# Side-chain swaps in a minibinder against a Lactococcus ArsC/Spx/MgsR family protein

The starting design is a 91-residue minibinder that rests its third and fourth helices against a patch of helices and loops on an ArsC/Spx/MgsR family protein from Lactococcus. All structures and binding effects described here are inferred by computation rather than observed.

Target sequence: MLKKYKNNKIIRIYSHGRNTSDKQAVAWFKSRGFEICEKKMYHLSKENLLQILALTEQGFTEILKHRAGEGTALRNKLDAIQALGFNDSVAYIVKNPDVLKSPIIFGDHKLLVGFNAEEIRKFIPKRYRKVAVKASEQSRKSDKKGKEV

Starting binder: MERVRRRADRFMRDLAAFLRRDTPETKRRVEAVIEELRRIGEEEPPTGGPSSPEGDIRAILAEYEAQPGSPIAFRSSAEFLLKALRRIKAQ

In silico complex, binder last:
Amino acid sequence: MLKKYKNNKIIRIYSHGRNTSDKQAVAWFKSRGFEICEKKMYHLSKENLLQILALTEQGFTEILKHRAGEGTALRNKLDAIQALGFNDSVAYIVKNPDVLKSPIIFGDHKLLVGFNAEEIRKFIPKRYRKVAVKASEQSRKSDKKGKEV
Amino acid sequence: MERVRRRADRFMRDLAAFLRRDTPETKRRVEAVIEELRRIGEEEPPTGGPSSPEGDIRAILAEYEAQPGSPIAFRSSAEFLLKALRRIKAQ
């Protein structure tokens, strides 16, 4: 039985809903008892997109798909975005959500694009990481060095 | 936005330096750029529509103000500001 967590803040998952990574991300949170807001990517608001962008380090590059076949509609959309400024890019993406990577997982201060079994752990509330570490900390306390304050 | 255009080279240099190498000094210079841009926006009537680089700067600063102090939000704001300023220079 996986440990269940009570998260203080809502976790939002936007996805196209078809790929393995989308299913893995939702399953990871649900099996651990997280409360999540799960929506299809075409429901992503301008306000949510702006919050996601503010959480990125590299901006649009982090959230936009990078590969598309030559001559496809997706390639054309991705090329069009490169010529747009910030506001126009935001508006275009809201109208054309198929350009976004999936899943996009975010809270107030954390973002993960795509499923990654190690990175997704950052959504575990700090108190549970310290409490879960408390159970394993008793077994590893003698061996661990460099623990950050 | 005449002051933004006149100062664009300096702003772009400071933003690019931070994006290349994140140090306390380069971060402080970007903070000063953001503060300068904010003051200009308060002292001058807004110009340019939502599709303009001036409109982009206003939107980026509004997003930064909503989520201040995050290293992730700070770096993203710097990157978007640099892109908008490059467009102003290209006009």
């Amino acid at each position: 039985m996986l440990k269940k967590y009570k998260n203080n803040k809502i976790i939002r998952i936007y996805s196209h809903g078809r790929n393995t990574s989308d299913k893995q991300a939702v399953a990871w949170f649900k099996s651990r008892g997280f409360e999540i807001c799960e929506k299809k990517m075409y429901h992503l608001s301008k306000e949510n997109l702006l919050q996601i962008l503010a959480l990125t380090e590299q901006g649009f590059t982090e959230i936009l798909k990078h590969r598309a076949g030559e001559g496809t509609a997706l390639r054309n959309k991705l090329d069009a975005i490169q010529a747009l400024g910030f506001n126009d890019s935001v508006a275009y993406i809201v109208k054309n959500p198929d350009v976004l990577k999936s899943p996009i997982i975010f809270g107030d201060h954390k973002l993960l694009v795509g499923f990654n079994a190690e990175e997704i752990r950052k959504f575990i509330p700090k108190r549970y990481r310290k409490v879960a570490v408390k159970a394993s900390e008793q077994s590893r306390k003698s061996d661990k060095k460099g623990k950050e304050v | 936005m005449e002051r933004v255009r006149r100062r664009a080279d300096r702003f772009m240099r400071d933003l690019a330096a931070f994006l290349r190498r994140d140090t306390p000094e380069t971060k402080r210079r970007v903070e000063a750029v953001i503060e300068e841009l904010r003051r200009i926006g308060e002292e001058e009537p807004p110009t340019g529509g939502p599709s303009s680089p001036e409109g982009d700067i206003r939107a980026i600063l509004a997003e930064y103000e909503a989520q201040p102090g995050s290293p992730i939000a700070f770096r993203s704001s710097a990157e978007f500001l640099l892109k908008a300023l490059r467009r102003i220079k290209a006009q």

On binder helix 3, Asp56, Ala59 and Ile60 gather around target Phe86, while Glu63 lies against target Leu50. Binder Pro50, Gly55 and Asp56 hydrogen-bond to target Asn87, and binder Ser51 to target Asp88. On helix 4, Ile72, Ala73, Arg75 and Ser76 follow the target from Leu53 to Glu57, and Phe80 meets target Gly59, Phe60 and Phe86.

Each trial makes one swap in the reference, meaning the best design so far.

## Trial 1: p.Ser76Ile

Relative to the reference, p.Ser76Ile is predicted to bind about the same. On binder helix 4, serine hydrogen-bonds to target Thr56 and the Leu53 backbone, whereas isoleucine packs against target Leu53 and Gly59. The nonpolar contact may roughly repay the lost bonds. The starting design remains the reference.

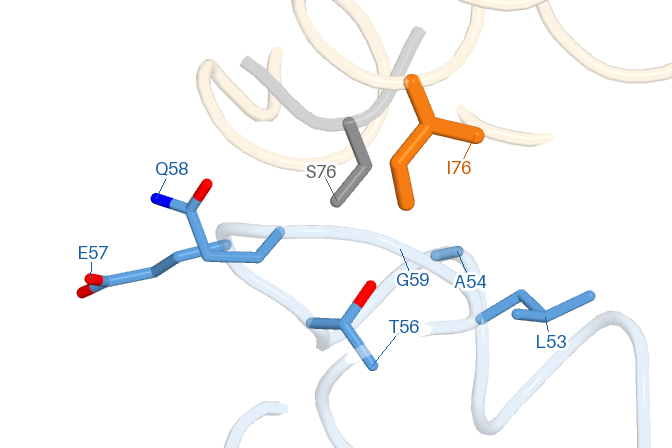
Binder p.Ser76Ile, with the old side chain in gray, the new one in orange and target residues, including Leu53, Thr56 and Gly59, in blue. Throughout, dashed lines are the polar contacts of just the one model drawn; the text counts only contacts that most of the models share.

## Trial 2: p.Phe80Asn

With p.Phe80Asn, the design is expected to be a poorer binder than the reference. The helix 4 phenylalanine touches target Gly59, Phe60 and Phe86, but the variant cannot be placed reliably. A small polar amide seems ill suited to this aromatic patch, and Phe80 stays.

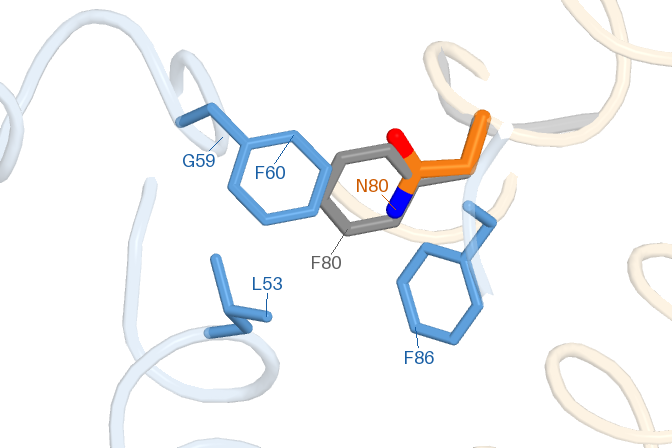
Binder p.Phe80Asn laid onto the earlier pose, beside target Leu53, Gly59, Phe60 and Phe86.

## Trial 3: p.Ile60Ala

The p.Ile60Ala swap moves predicted binding downward. Isoleucine on binder helix 3 leans on target Phe86, and with alanine the pose is uncertain. A lone methyl group may be too short to reach the ring. The swap is dropped.

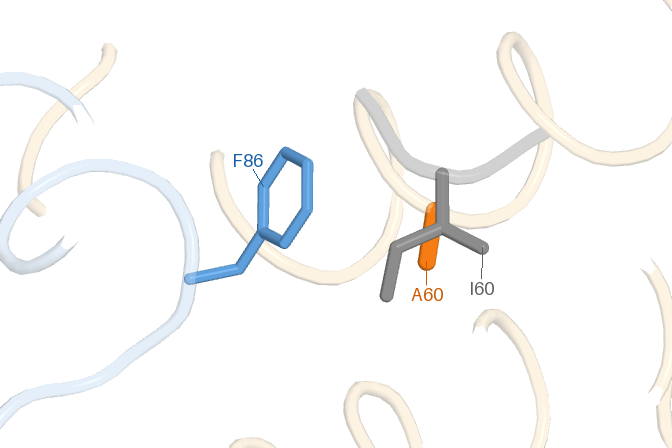
Binder p.Ile60Ala next to target Phe86.

## Trial 4: p.Phe80Met

Introduced into the binder, p.Phe80Met compromises the computed affinity. No dependable arrangement replaces the ring's contacts with target Gly59, Phe60 and Phe86. Methionine is nonpolar but flexible, which suggests that shape matters here as well as hydrophobicity. The reference keeps Phe80.

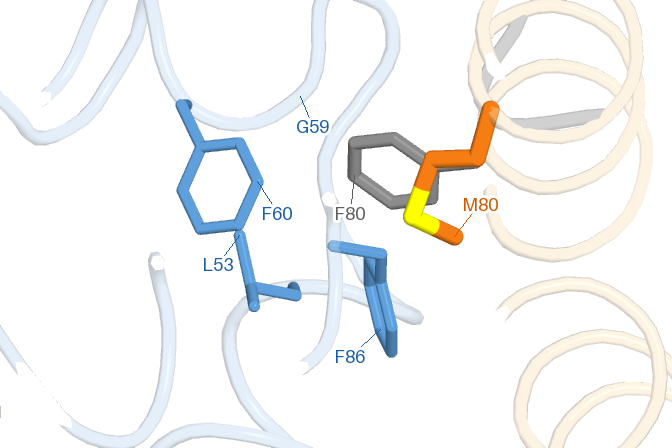
Binder p.Phe80Met overlaid on the earlier pose, with target Leu53, Gly59, Phe60 and Phe86.

## Trial 5: p.Glu63Phe

For p.Glu63Phe, modelled binding to the target is much higher. Glutamate on binder helix 3 touches only target Leu50, while phenylalanine reaches Leu50, Leu53, Ala54 and Phe86. The gain plausibly comes from covering this nonpolar surface with a ring and removing a charge that is costly to bury. This variant becomes the reference.

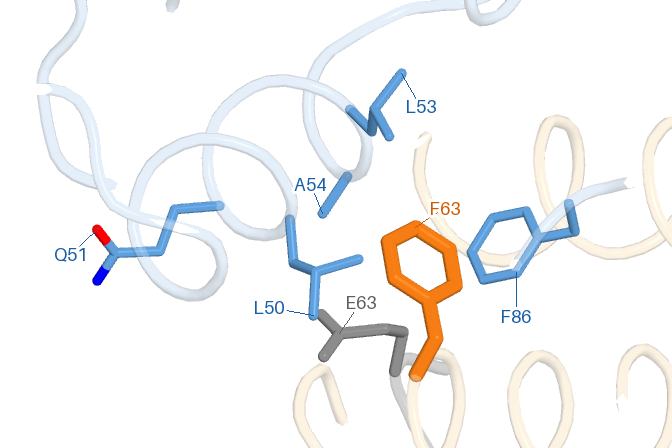
Binder p.Glu63Phe among target Leu50, Gln51, Leu53, Ala54 and Phe86.

## Trial 6: p.Asp56Val

Compared with the reference, p.Asp56Val is predicted to bind far worse. Aspartate on binder helix 3 sits against target Gly85 and Phe86, hydrogen-bonding to the backbone of Phe86 and Asn87 and to the Asn87 side chain. Valine's side chain can form none of these bonds, and the variant has no trustworthy pose. Asp56 stays.

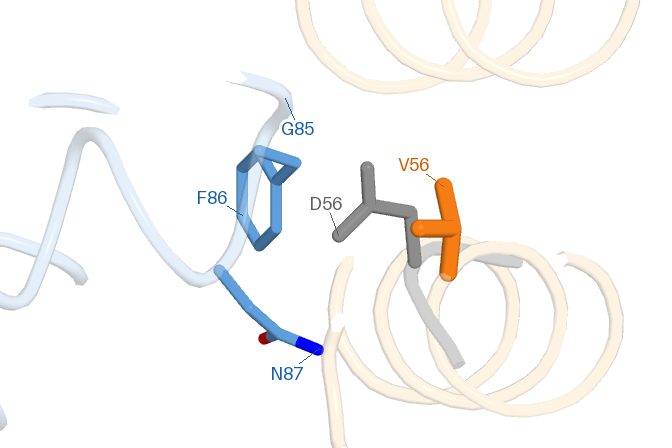
Binder p.Asp56Val laid onto the earlier pose, by target Gly85, Phe86 and Asn87.

## Trial 7: p.Asp56Leu

The p.Asp56Leu variant is expected to be a much poorer binder than the reference. Its placement is unresolved. Leucine branches at the same point as aspartate but lacks the oxygens that engage target Phe86 and Asn87, so a similar outline appears insufficient. The swap is set aside.

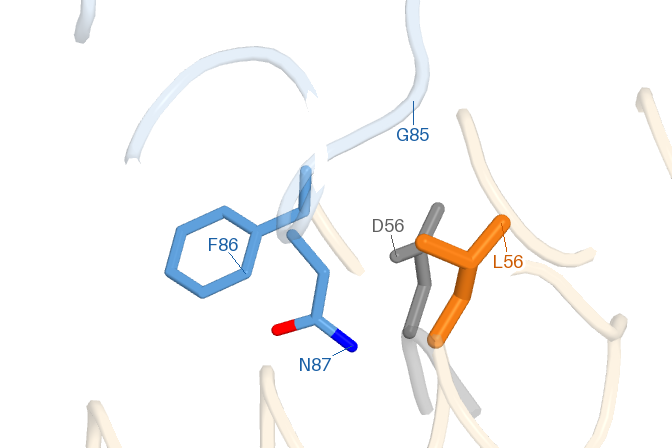
Binder p.Asp56Leu superposed on the earlier pose, with target Gly85, Phe86 and Asn87.

## Trial 8: p.Asp56Met

With p.Asp56Met, computed binding goes sharply downward. Despite methionine's flexibility, no reliable pose emerges. All three nonpolar replacements give up the side-chain hydrogen bonds to target Phe86 and Asn87, the likeliest shared cause of their losses. The binder retains Asp56.

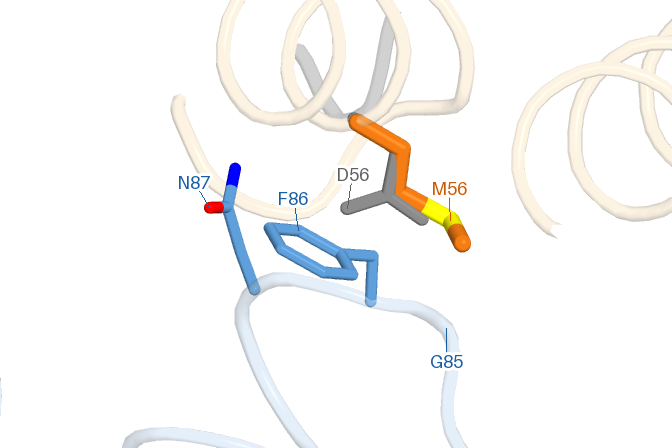
Binder p.Asp56Met placed on the earlier pose, near target Gly85, Phe86 and Asn87.

## Trial 9: p.Ile60Val

Placed in the binder, p.Ile60Val severely compromises predicted affinity. Valine is one carbon smaller than isoleucine, yet both touch target Phe86, so the contacts do not explain a loss this large. Ile60 is kept.

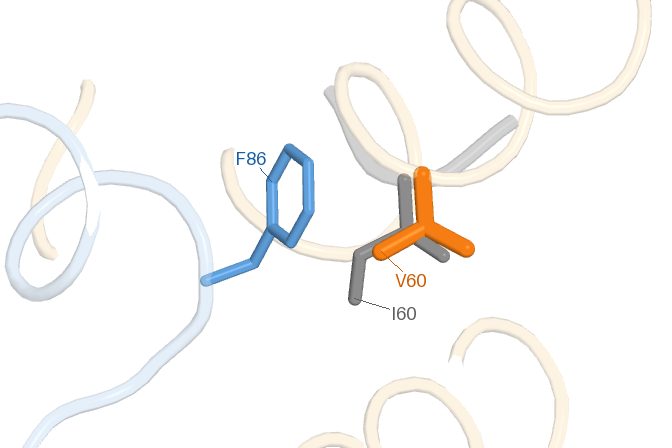
Binder p.Ile60Val beside target Phe86, with the old binder laid onto the new pose.

## Trial 10: p.Phe80Ile

For p.Phe80Ile, modelled binding is much lower. In the reference, Phe80 spans target Phe60 and Phe86, while isoleucine reaches only Phe86. Binder Ser76 gains a hydrogen bond to target Thr56, but binder Phe63 and Gln67 lose touch with target Leu53 and Ala54, respectively. As with the other replacements here, the ring's broad face seems to be missed, and Phe80 stays.

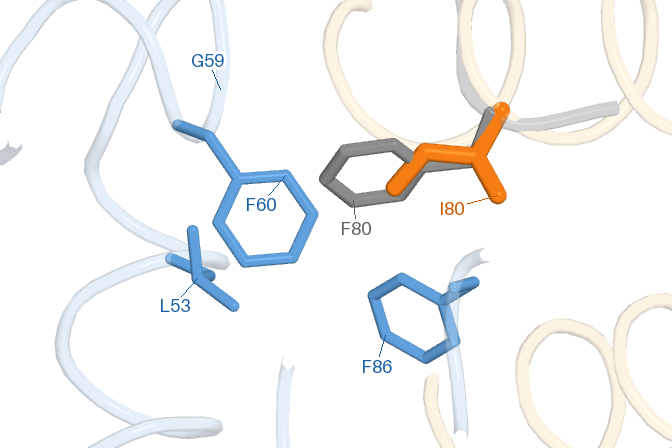
Binder p.Phe80Ile facing target Leu53, Gly59, Phe60 and Phe86.

## Trial 11: p.Ile72Phe

Relative to the reference, p.Ile72Phe is predicted to bind worse. Isoleucine on binder helix 4 lies along target Leu55, Thr56 and Glu57, and phenylalanine keeps the outer two but loses Thr56. A flat ring may follow this stretch less closely than a compact, branched side chain. The swap is not kept.

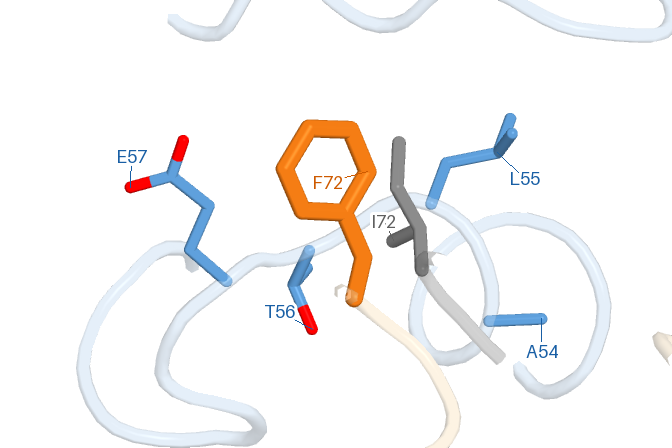
Binder p.Ile72Phe along target Ala54, Leu55, Thr56 and Glu57.

## Trial 12: p.Ser76Ile

In the design carrying Phe63, p.Ser76Ile is expected to make a better binder than the reference. Serine here only grazes target Leu53 and Thr56, while isoleucine settles against Leu53 and Gly59. Binder Ile72 also exchanges target Leu55 for Ala54 and Gln58, and binder Phe80 picks up target Gly85.

Unlike in trial 1, the serine has no hydrogen bonds to the target to surrender, which may be why the same swap now helps. Ile76 joins Phe63 in the reference.

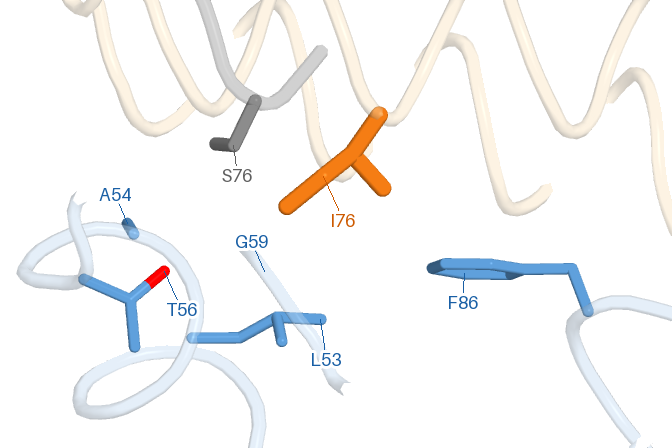
Binder p.Ser76Ile with target Leu53, Ala54, Thr56, Gly59 and Phe86.

## Trial 13: p.Ile60Val

With Ile76 in place, p.Ile60Val moves predicted binding in neither direction. Both side chains again rest on target Phe86, leaving the contrast with trial 9 unexplained. Tolerance of valine appears to depend on the rest of the binder. The reference is unchanged.

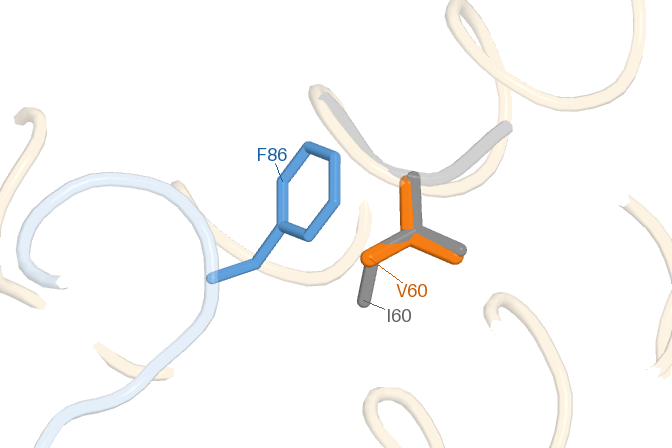
Binder p.Ile60Val and target Phe86.

## Trial 14: p.Gln67Ile

Introduced into the binder loop between helices 3 and 4, p.Gln67Ile greatly reduces computed affinity. Glutamine and isoleucine both contact target Ala54, so the contacts offer no clear cause. Branching close to the backbone might suit this loop poorly. The swap is dropped.

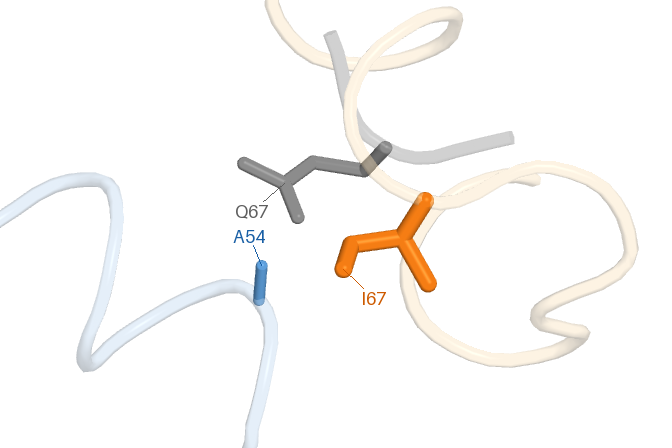
Binder p.Gln67Ile next to target Ala54.

## Trial 15: p.Gln67Tyr

For p.Gln67Tyr, modelled binding is higher. Where glutamine meets only target Ala54, tyrosine also covers Leu50 and Gln51 and hydrogen-bonds to the Gln51 backbone. Its long ring and polar tip seem to suit this target helix, outweighing the contact that binder Phe63 loses with target Ala54. Tyr67 is carried forward.

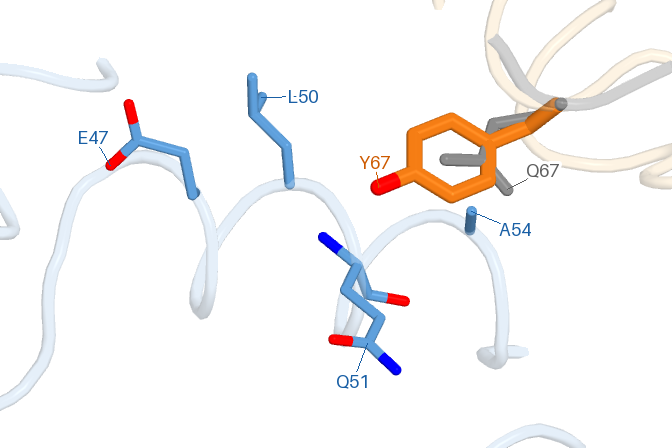
Binder p.Gln67Tyr beside target Glu47, Leu50, Gln51 and Ala54.

## Trial 16: p.Phe63Tyr

Against the reference, p.Phe63Tyr is predicted to bind about equally well. Both rings press on target Leu50 and Phe86, and tyrosine adds hydrogen bonds to the backbone of target Leu50 and Ala54. These may only offset the cost of stripping water from the hydroxyl. Phe63 stays.

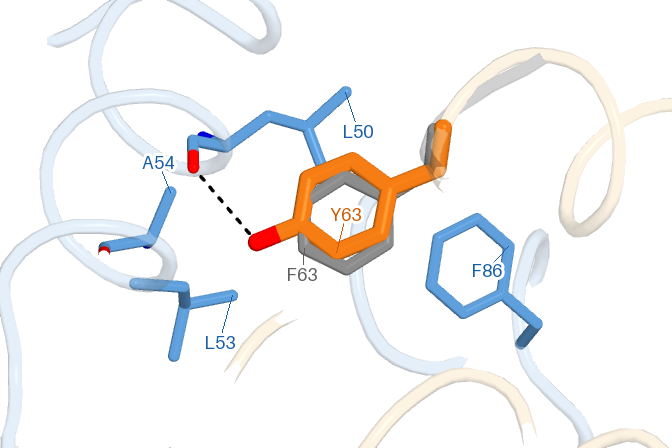
Binder p.Phe63Tyr among target Leu50, Leu53, Ala54 and Phe86.

## The resulting design: p.Glu63Phe/p.Gln67Tyr/p.Ser76Ile

The best design overall carries these three swaps. It is predicted to bind far better than the start, with a confidently modelled interface.

Final binder: MERVRRRADRFMRDLAAFLRRDTPETKRRVEAVIEELRRIGEEEPPTGGPSSPEGDIRAILAFYEAYPGSPIAFRISAEFLLKALRRIKAQ

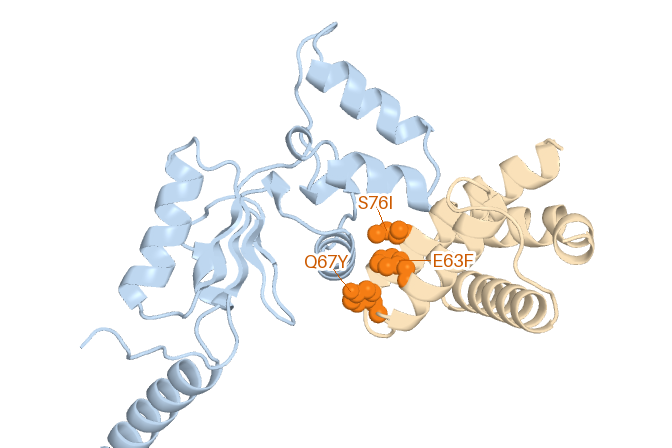
The whole final complex, with the target in pale blue, the binder in pale orange and the side chains changed by p.Glu63Phe/p.Gln67Tyr/p.Ser76Ile as orange spheres.

## What this target wants from a binder

The predictions favor a polar anchor beside a well-covered nonpolar patch. Binder Asp56 supplies the anchor through hydrogen bonds to target Phe86 and Asn87. Aromatic rings supply much of the cover: binder Phe80 over target Phe60 and Phe86, phenylalanine or tyrosine at binder position 63 over target Leu50 and Phe86, and binder Tyr67 along target Leu50, Gln51 and Ala54. Isoleucine suits binder positions 60, 72 and 76, although its advantage at 76 appears only once Phe63 is present.

The predictions argue against nonpolar replacements for binder Asp56, giving up the ring at 80, glutamate at 63, isoleucine at 67 and phenylalanine at 72. Shortening binder Ile60 is also best avoided, since alanine lowers predicted binding and valine is at best neutral.